Substitutions in a minibinder against an aminopeptidase P family protein

The target was an aminopeptidase P family N-terminal domain-containing protein from Bacillaceae.

Target sequence: MMYELQKKNLSKAVELLKKEHIDLWLIFTSEGSDPSLTYVTGVETVGPGAFLITRKGEKLVICSTIDAQDIRECNLFDDVRTYQGDLEEVLKGTIAELNPTKIAVNYSEEHPIADGLTVGRFRWLQEMLIPIYKGEFVSSENVLLRLQLSEQETAL

Starting binder: SFYSEGEDLLELAKKFVEYYGKKGGDPDLDSEEFKEVMDDVIDELMEENGLGFPEDASDEGREYAEERYERLKERVREKLERRLRELQAQ

The two are predicted to dock like this:
């Protein structure tokens, strides 16, 4: 079974989202630069992409047509959506469908593993979502730190 | 051009195999002719996905943008070549 570690991590993440009362964990990254990606996918992405994990267990990806087939072949995600110059519209539409009230993003002042969303991309994300999202943005650090600890225990 | 708007890498790879199959062979990944065709197609694919090269960058910004573009292009090339090899192996 390929990607068994990522499958376990995603299942654990859903449980943690429920515990922390987070509706959606949104990972937005370009060029695969976010250090958290190794926990959720075994595929390096070239284009900008979004990974969306909900407390209900939904696992969605928005990615370029460059990356889409590799991501589909992981068999980790329920829905893989692509964009052709309309990334903002696809992302806004997807988030509106999910209708969250609390979104965790990879922003952390204390923990680099949970700080993969750059300040510029975070500002862009917040501004882009203003028309459709009125909820909180919180740090994903409690999710990612627990996933990191779980992997360390397994590797021993 | 081989690239059509909205195609992913597997669809593109299949079109390469079909085109060269009608010419009596599989794509030669090492030929200079194929490398040039693939290079142009990858440029189109990158432009479609918002990764195109900015034409109005400053001289210093241009050098950085060129280095970034070529780095990303090589990653795309590797993905496409893998798909071609998979199709050739069947």
């Amino acid at each position: 079974m390929m990607y068994e570690l990522q499958k376990k991590n995603l299942s654990k993440a859903v449980e943690l989202l429920k515990k922390e009362h987070i509706d959606l964990w949104l990972i937005f990254t370009s060029e695969g630069s976010d250090p958290s990606l190794t926990y959720v996918t075994g595929v390096e992405t070239v284009g900008p992409g979004a990974f969306l994990i909900t407390r209900k267990g939904e696992k969605l990806v928005i990615c370029s047509t460059i990356d889409a087939q590799d991501i589909r072949e992981c068999n980790l995600f329920d829905d893989v959506r692509t964009y052709q110059g309309d990334l903002e519209e696809v992302l806004k539409g997807t988030i509106a469908e999910l209708n969250p009230t609390k979104i965790a993003v990879n922003y952390s002042e204390e923990h680099p593993i949970a700080d993969g969303l750059t300040v510029g991309r975070f500002r862009w994300l917040q501004e882009m979502l203003i028309p459709i999202y009125k909820g909180e943005f919180v740090s994903s650090e409690n999710v990612l730190l627990r996933l990191q600890l779980s992997e360390q225990e397994t590797a021993l | 051009s081989f690239y059509s708007e909205g195609e992913d890498l597997l669809e593109l790879a299949k079109k390469f195999v079909e085109y060269y199959g009608k010419k009596g062979g599989d794509p030669d990944l090492d030929s200079e002719e194929f490398k040039e065709v693939m290079d142009d197609v990858i440029d189109e694919l990158m432009e479609e996905n918002g990764l195109g090269f900015p034409e109005d960058a400053s001289d210093e910004g241009r050098e950085y943008a060129e280095e970034r573009y070529e780095r990303l292009k090589e990653r795309v090339r590797e993905k496409l070549e893998r798909r071609l090899r998979e199709l050739q192996a069947q």

All structures and effects on binding described here were computed, and none was measured experimentally.

Mutant 1 changed binder leucine 45 to glutamine, asparagine 49 to arginine and lysine 79 to asparagine, and was predicted to be severely damaging. Leu45 had packed against target Ile66, Asn49 had hydrogen-bonded to target Thr65, and Lys79 had formed salt bridges with target Asp67 and Asp70. The mutant could not be placed reliably, and the starting sequence remained the working design.

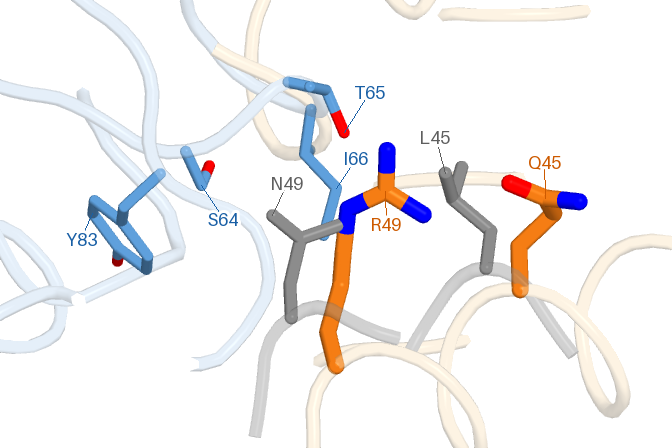
Binder Arg49 and Gln45 overlaid on the earlier pose near target Thr65 and Ile66, with old side chains gray, new ones orange and target residues blue. The close-ups each come from a single predicted structure, whose polar contacts are dashed; the text counts only contacts that most of the models share.

Mutant 2, leucine 45 to tyrosine with asparagine 49 to histidine, was predicted to be damaging. Both new residues contacted target Ile66, but His49 kept only part of the hydrogen bonding to target Thr65, losing its backbone. Binder Asp8 also lost its salt bridge to target Arg72, suggesting that the larger rings displaced their surroundings.

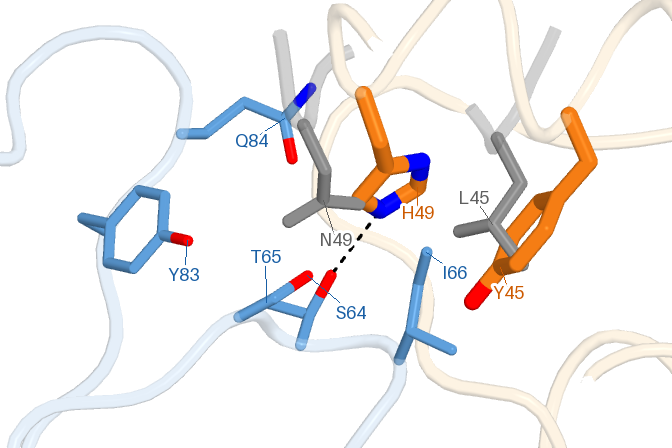
Binder His49 and Tyr45 with target Ser64, Thr65 and Ile66.

Mutant 3 combined aspartate 8 to leucine, glutamate 48 to lysine and lysine 79 to arginine, and was predicted to be highly damaging. No dependable pose emerged. Leucine could not pair with target Arg72, and arginine, though still positive, may have fitted poorly where Lys79 had reached both target aspartates and the backbone of target Glu44.

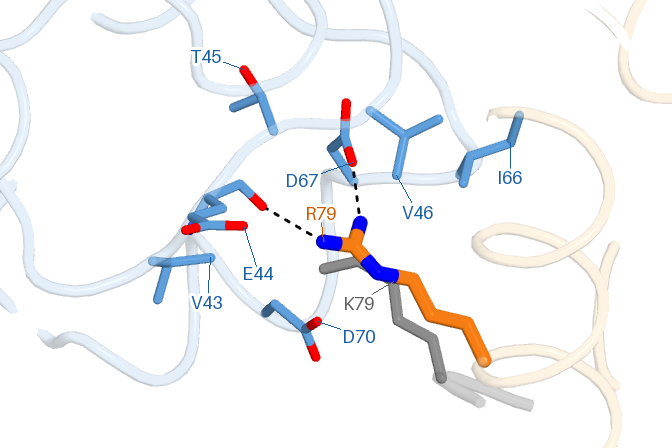
Binder lysine 79 to arginine, with target Glu44, Asp67 and Asp70.

In mutant 4, glycine 6 to arginine and arginine 82 to methionine were together predicted to be strongly damaging. Arg6 only grazed the target, while Met82 gave up a salt bridge to target Asp70. That loss may have outweighed the polar contacts gained elsewhere.

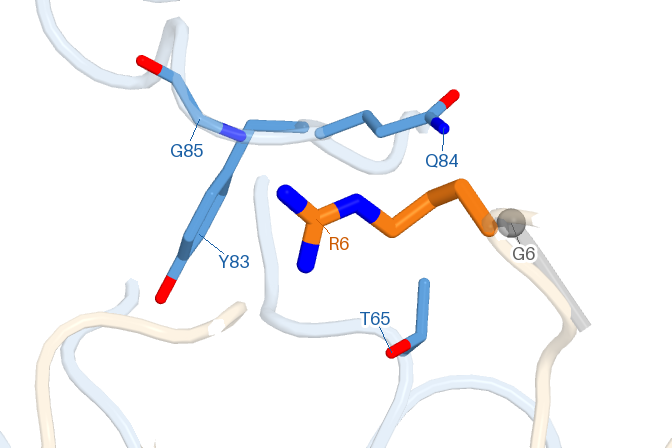
Binder glycine 6 to arginine, with target Thr65, Tyr83 and Gln84.

Mutant 5 carried leucine 45 to phenylalanine, asparagine 49 to lysine and arginine 75 to glycine, a set predicted to be severely damaging. Phe45 still met target Ile66, but the hydrogen bonds from Asn49 to target Thr65, and from Arg75 to the target backbone at Glu31 and Thr45, disappeared. Binder Asp8 and Leu9 also lost their contacts.

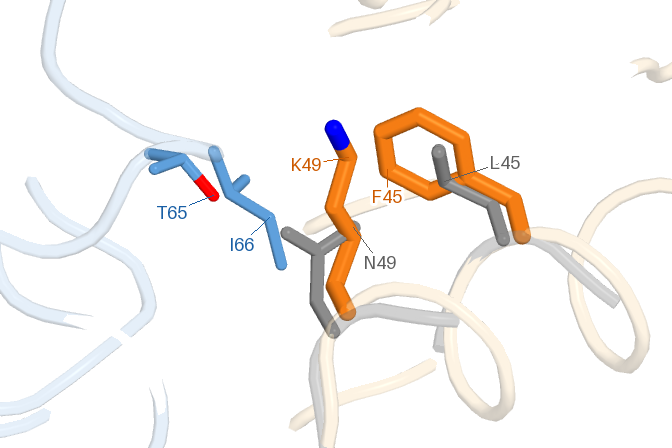
Binder Lys49 and Phe45 near target Thr65 and Ile66, with the old binder overlaid on the new pose.

For mutant 6, glutamate 7 to arginine, asparagine 49 to arginine, lysine 79 to tyrosine and arginine 83 to histidine were predicted to be very damaging. The pose was uncertain. Lys79 and Arg83 had both paired with target Asp70, so reduced positive charge beside this acidic patch was a plausible contributor.

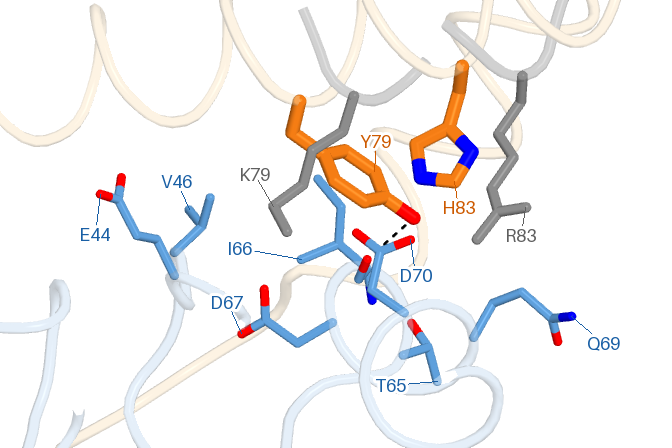
Binder substitutions Tyr79 and His83 with target Asp67, Gln69 and Asp70.

Mutant 7 changed aspartate 8 to glutamate, leucine 45 to phenylalanine and arginine 75 to methionine, and was predicted to be highly damaging. Glu8 and Phe45 kept their predecessors' contacts, while Met75 lost the hydrogen bonds to the target backbone and lay against target Glu44 and Val46. These contacts did not readily explain so large an effect.

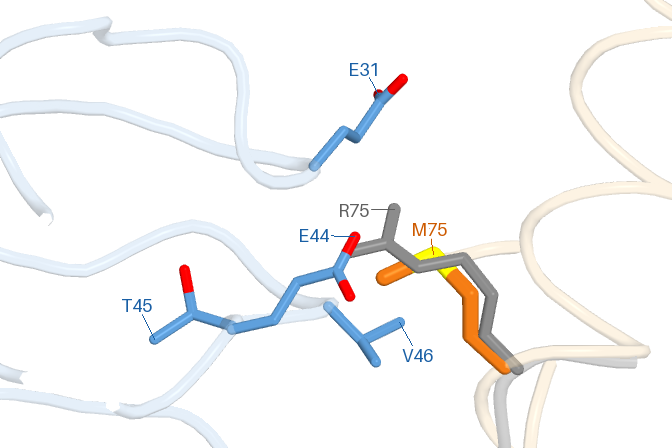
Binder arginine 75 to methionine, with target Glu31, Glu44, Thr45 and Val46.

Mutant 8 combined glutamate 7 to methionine, arginine 75 to methionine, valine 76 to serine and arginine 83 to histidine, and was predicted to be advantageous. Locally, contacts were lost: the hydrogen bonds of Arg75, the salt bridges of Arg83 and most of the packing of Val76 on target Ile66. Elsewhere, binder Gly6 gained a hydrogen bond to target Gln84, binder Leu9 bonded backbone to backbone with target Thr65, and binder Leu51 reached target Val46. The binder may have settled into a better fit, although no single substitution could be credited. This became the working design.

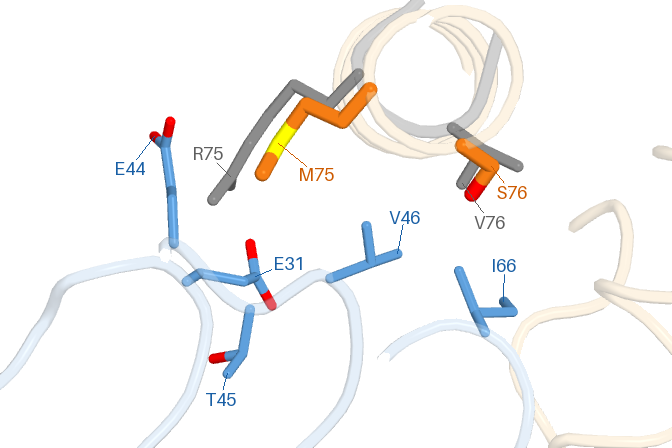
Binder substitutions Met75 and Ser76 with target Val46 and Ile66.

In mutant 9, glutamate 5 to proline and leucine 45 to methionine were predicted to be advantageous. Met45 covered target Thr65 as well as Ile66, perhaps because a flexible, unbranched side chain followed this surface better than leucine or an aromatic ring. Pro5, like the glutamate, only brushed target Gln84, but may have stiffened its loop. Both were carried forward.

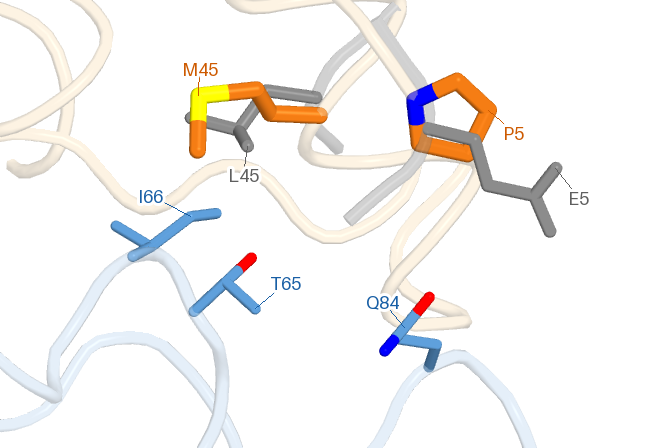
Binder substitutions Met45 and Pro5 with target Thr65, Ile66 and Gln84.

Mutant 10 introduced leucine 10 to tyrosine, glutamate 47 to lysine and glutamate 48 to aspartate, a combination predicted to be advantageous. Tyr10 preserved packing against target Gln69, and position 47 still made no lasting contact. Asp48 kept a backbone bond to target Gly85 but no longer rested on target Gln84, possibly freeing it for its new hydrogen bond with binder Tyr3. All three entered the working design.

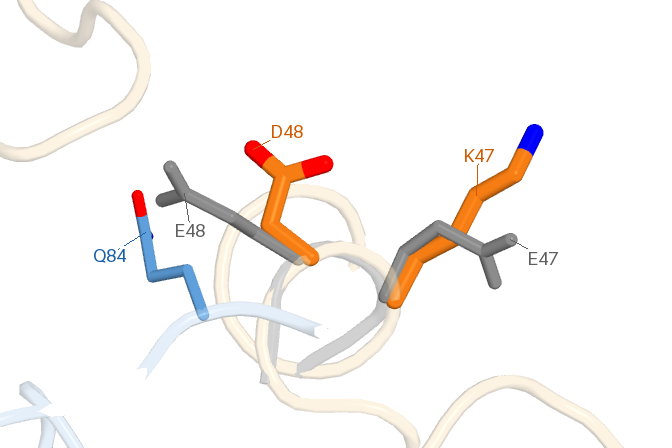
Binder substitutions Asp48 and Lys47 with target Gln84.

Mutant 11, with glycine 6 to aspartate, methionine 45 to leucine and serine 76 to valine, was predicted to be strongly damaging. Val76 packed against target Val46 and Ile66, but Leu45 no longer reached target Thr65, and the hydrogen bonds to target Gln84 and Gly85 vanished. The added packing apparently could not compensate, and the working design was unchanged.

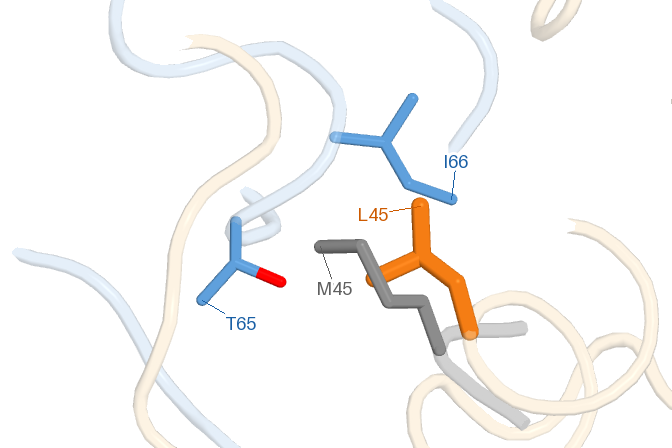
Binder methionine 45 to leucine, with target Thr65 and Ile66.

Mutant 12 changed leucine 9 to methionine, leucine 72 to phenylalanine, lysine 79 to phenylalanine and glutamate 86 to aspartate, and was predicted to be severely damaging. It had no reliable placement. Phenylalanine could not reproduce the salt bridges of Lys79, and may have been too bulky where Leu72 had met target Glu31 and Val46.

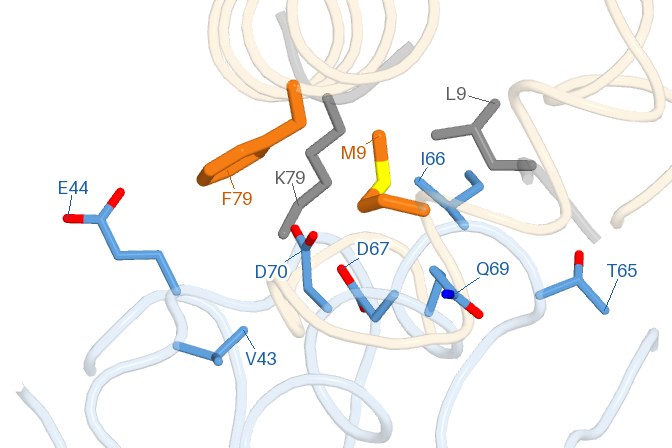
Binder Phe79 and Met9 overlaid on the earlier pose near target Ile66, Asp67 and Asp70.

In mutant 13, methionine 7 to aspartate, aspartate 8 to serine, leucine 9 to lysine and glutamate 86 to threonine were predicted to be very damaging. Ser8 lost the salt bridge to target Arg72, and Lys9 left target Thr65 and Ile66 for Gln69. Removing the like-charge approach of Glu86 to target Glu73 did not appear to offset these losses.

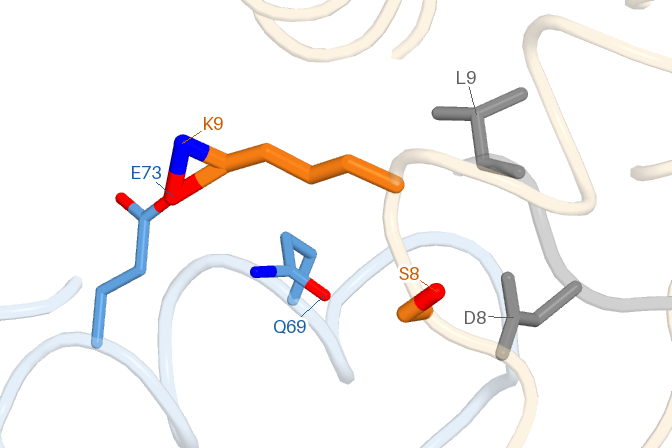
Binder Lys9 and Ser8 near target Gln69 and Glu73, with the old binder overlaid on the new pose.

Mutant 14 combined leucine 9 to glutamate, leucine 51 to lysine and methionine 75 to phenylalanine, and was predicted to be highly damaging. Its orientation was unresolved. The leucines had covered target Ile66 and Val46, nonpolar surfaces that probably suited charged side chains poorly.

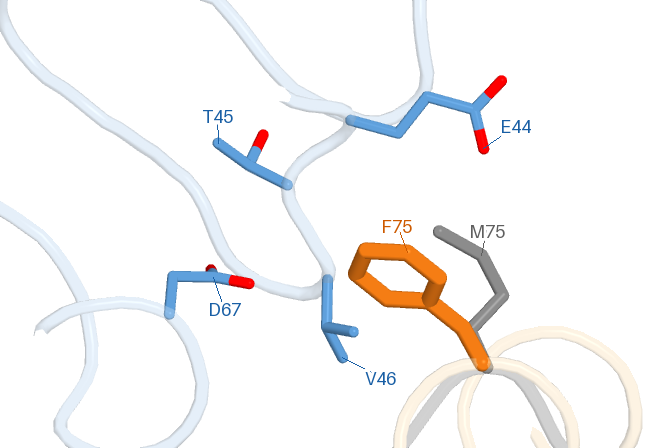
Binder Phe75 overlaid on the earlier pose near target Glu44 and Val46.

For mutant 15, leucine 51 to glutamine and lysine 79 to leucine were predicted to be severely damaging. No trustworthy pose was found. The pair removed a hydrophobic partner of target Val46 and the charge facing target Asp67 and Asp70, and either loss could have contributed.

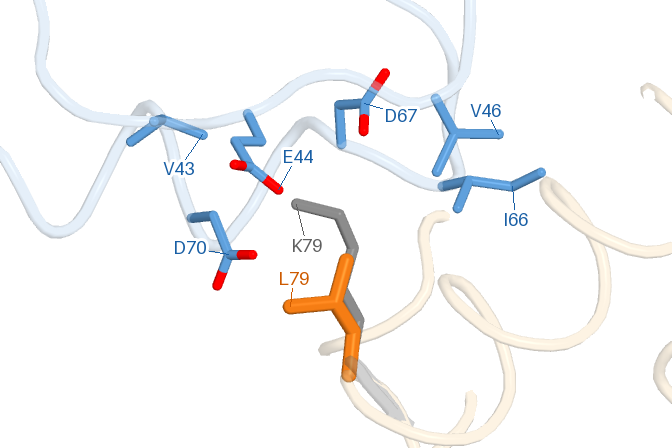
Binder Leu79 overlaid on the earlier pose near target Val46, Asp67 and Asp70.

Mutant 16 carried methionine 7 to glutamate, tyrosine 10 to leucine, aspartate 48 to alanine and methionine 75 to isoleucine, and was predicted to be strongly damaging. Leu10 and Ile75 kept the same partners, but Ala48 lost the backbone bond to target Gly85, and binder Lys79 slipped off target Val46. These modest changes explained the result only in part.

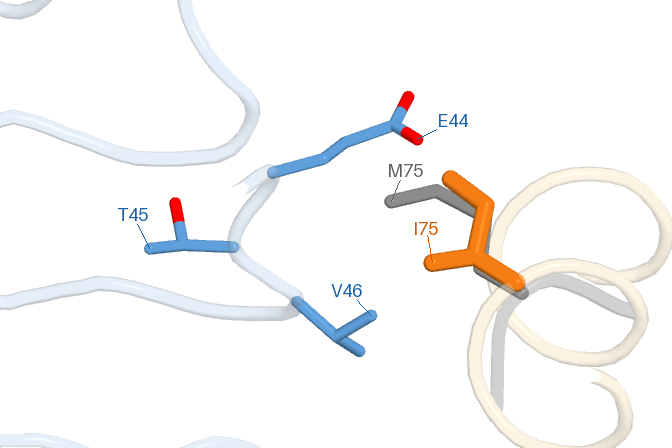
Binder methionine 75 to isoleucine, with target Glu44, Thr45 and Val46.

The best design overall was mutant 10, which accumulated the substitutions of mutants 8, 9 and 10 and was predicted to bind far better than the start, with a confidently modelled interface.

Final binder: SFYSPGMDLYELAKKFVEYYGKKGGDPDLDSEEFKEVMDDVIDEMMKDNGLGFPEDASDEGREYAEERYERLKEMSREKLERHLRELQAQ

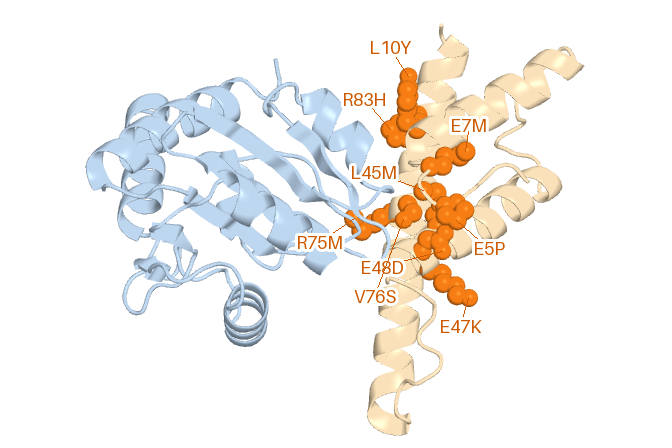
The final complex, with the target pale blue, the binder pale orange and side chains that differ from the start as orange spheres.

The predictions favored nonpolar cover for target Ile66 and Val46, supplied by binder Leu9, Met45, Leu51, Leu72 and Met75. Around it they favored complementary charges: binder Lys79 against target Asp67 and Asp70, binder Arg82 against Asp70, binder Arg68 and Arg71 against target Glu31, and binder Asp8 against target Arg72. Hydrogen bonds completed the preferred interface, from the binder's compact Asn49 amide and Leu9 backbone to target Thr65, and from binder Tyr3, Gly6 and Asp48 to the target loop at Gln84 and Gly85. The predictions disfavored every mutant that replaced binder Lys79, Asn49 or Leu9, made position 51 polar or put an aromatic ring at position 45, although these substitutions always came with others and their individual effects remained inferences.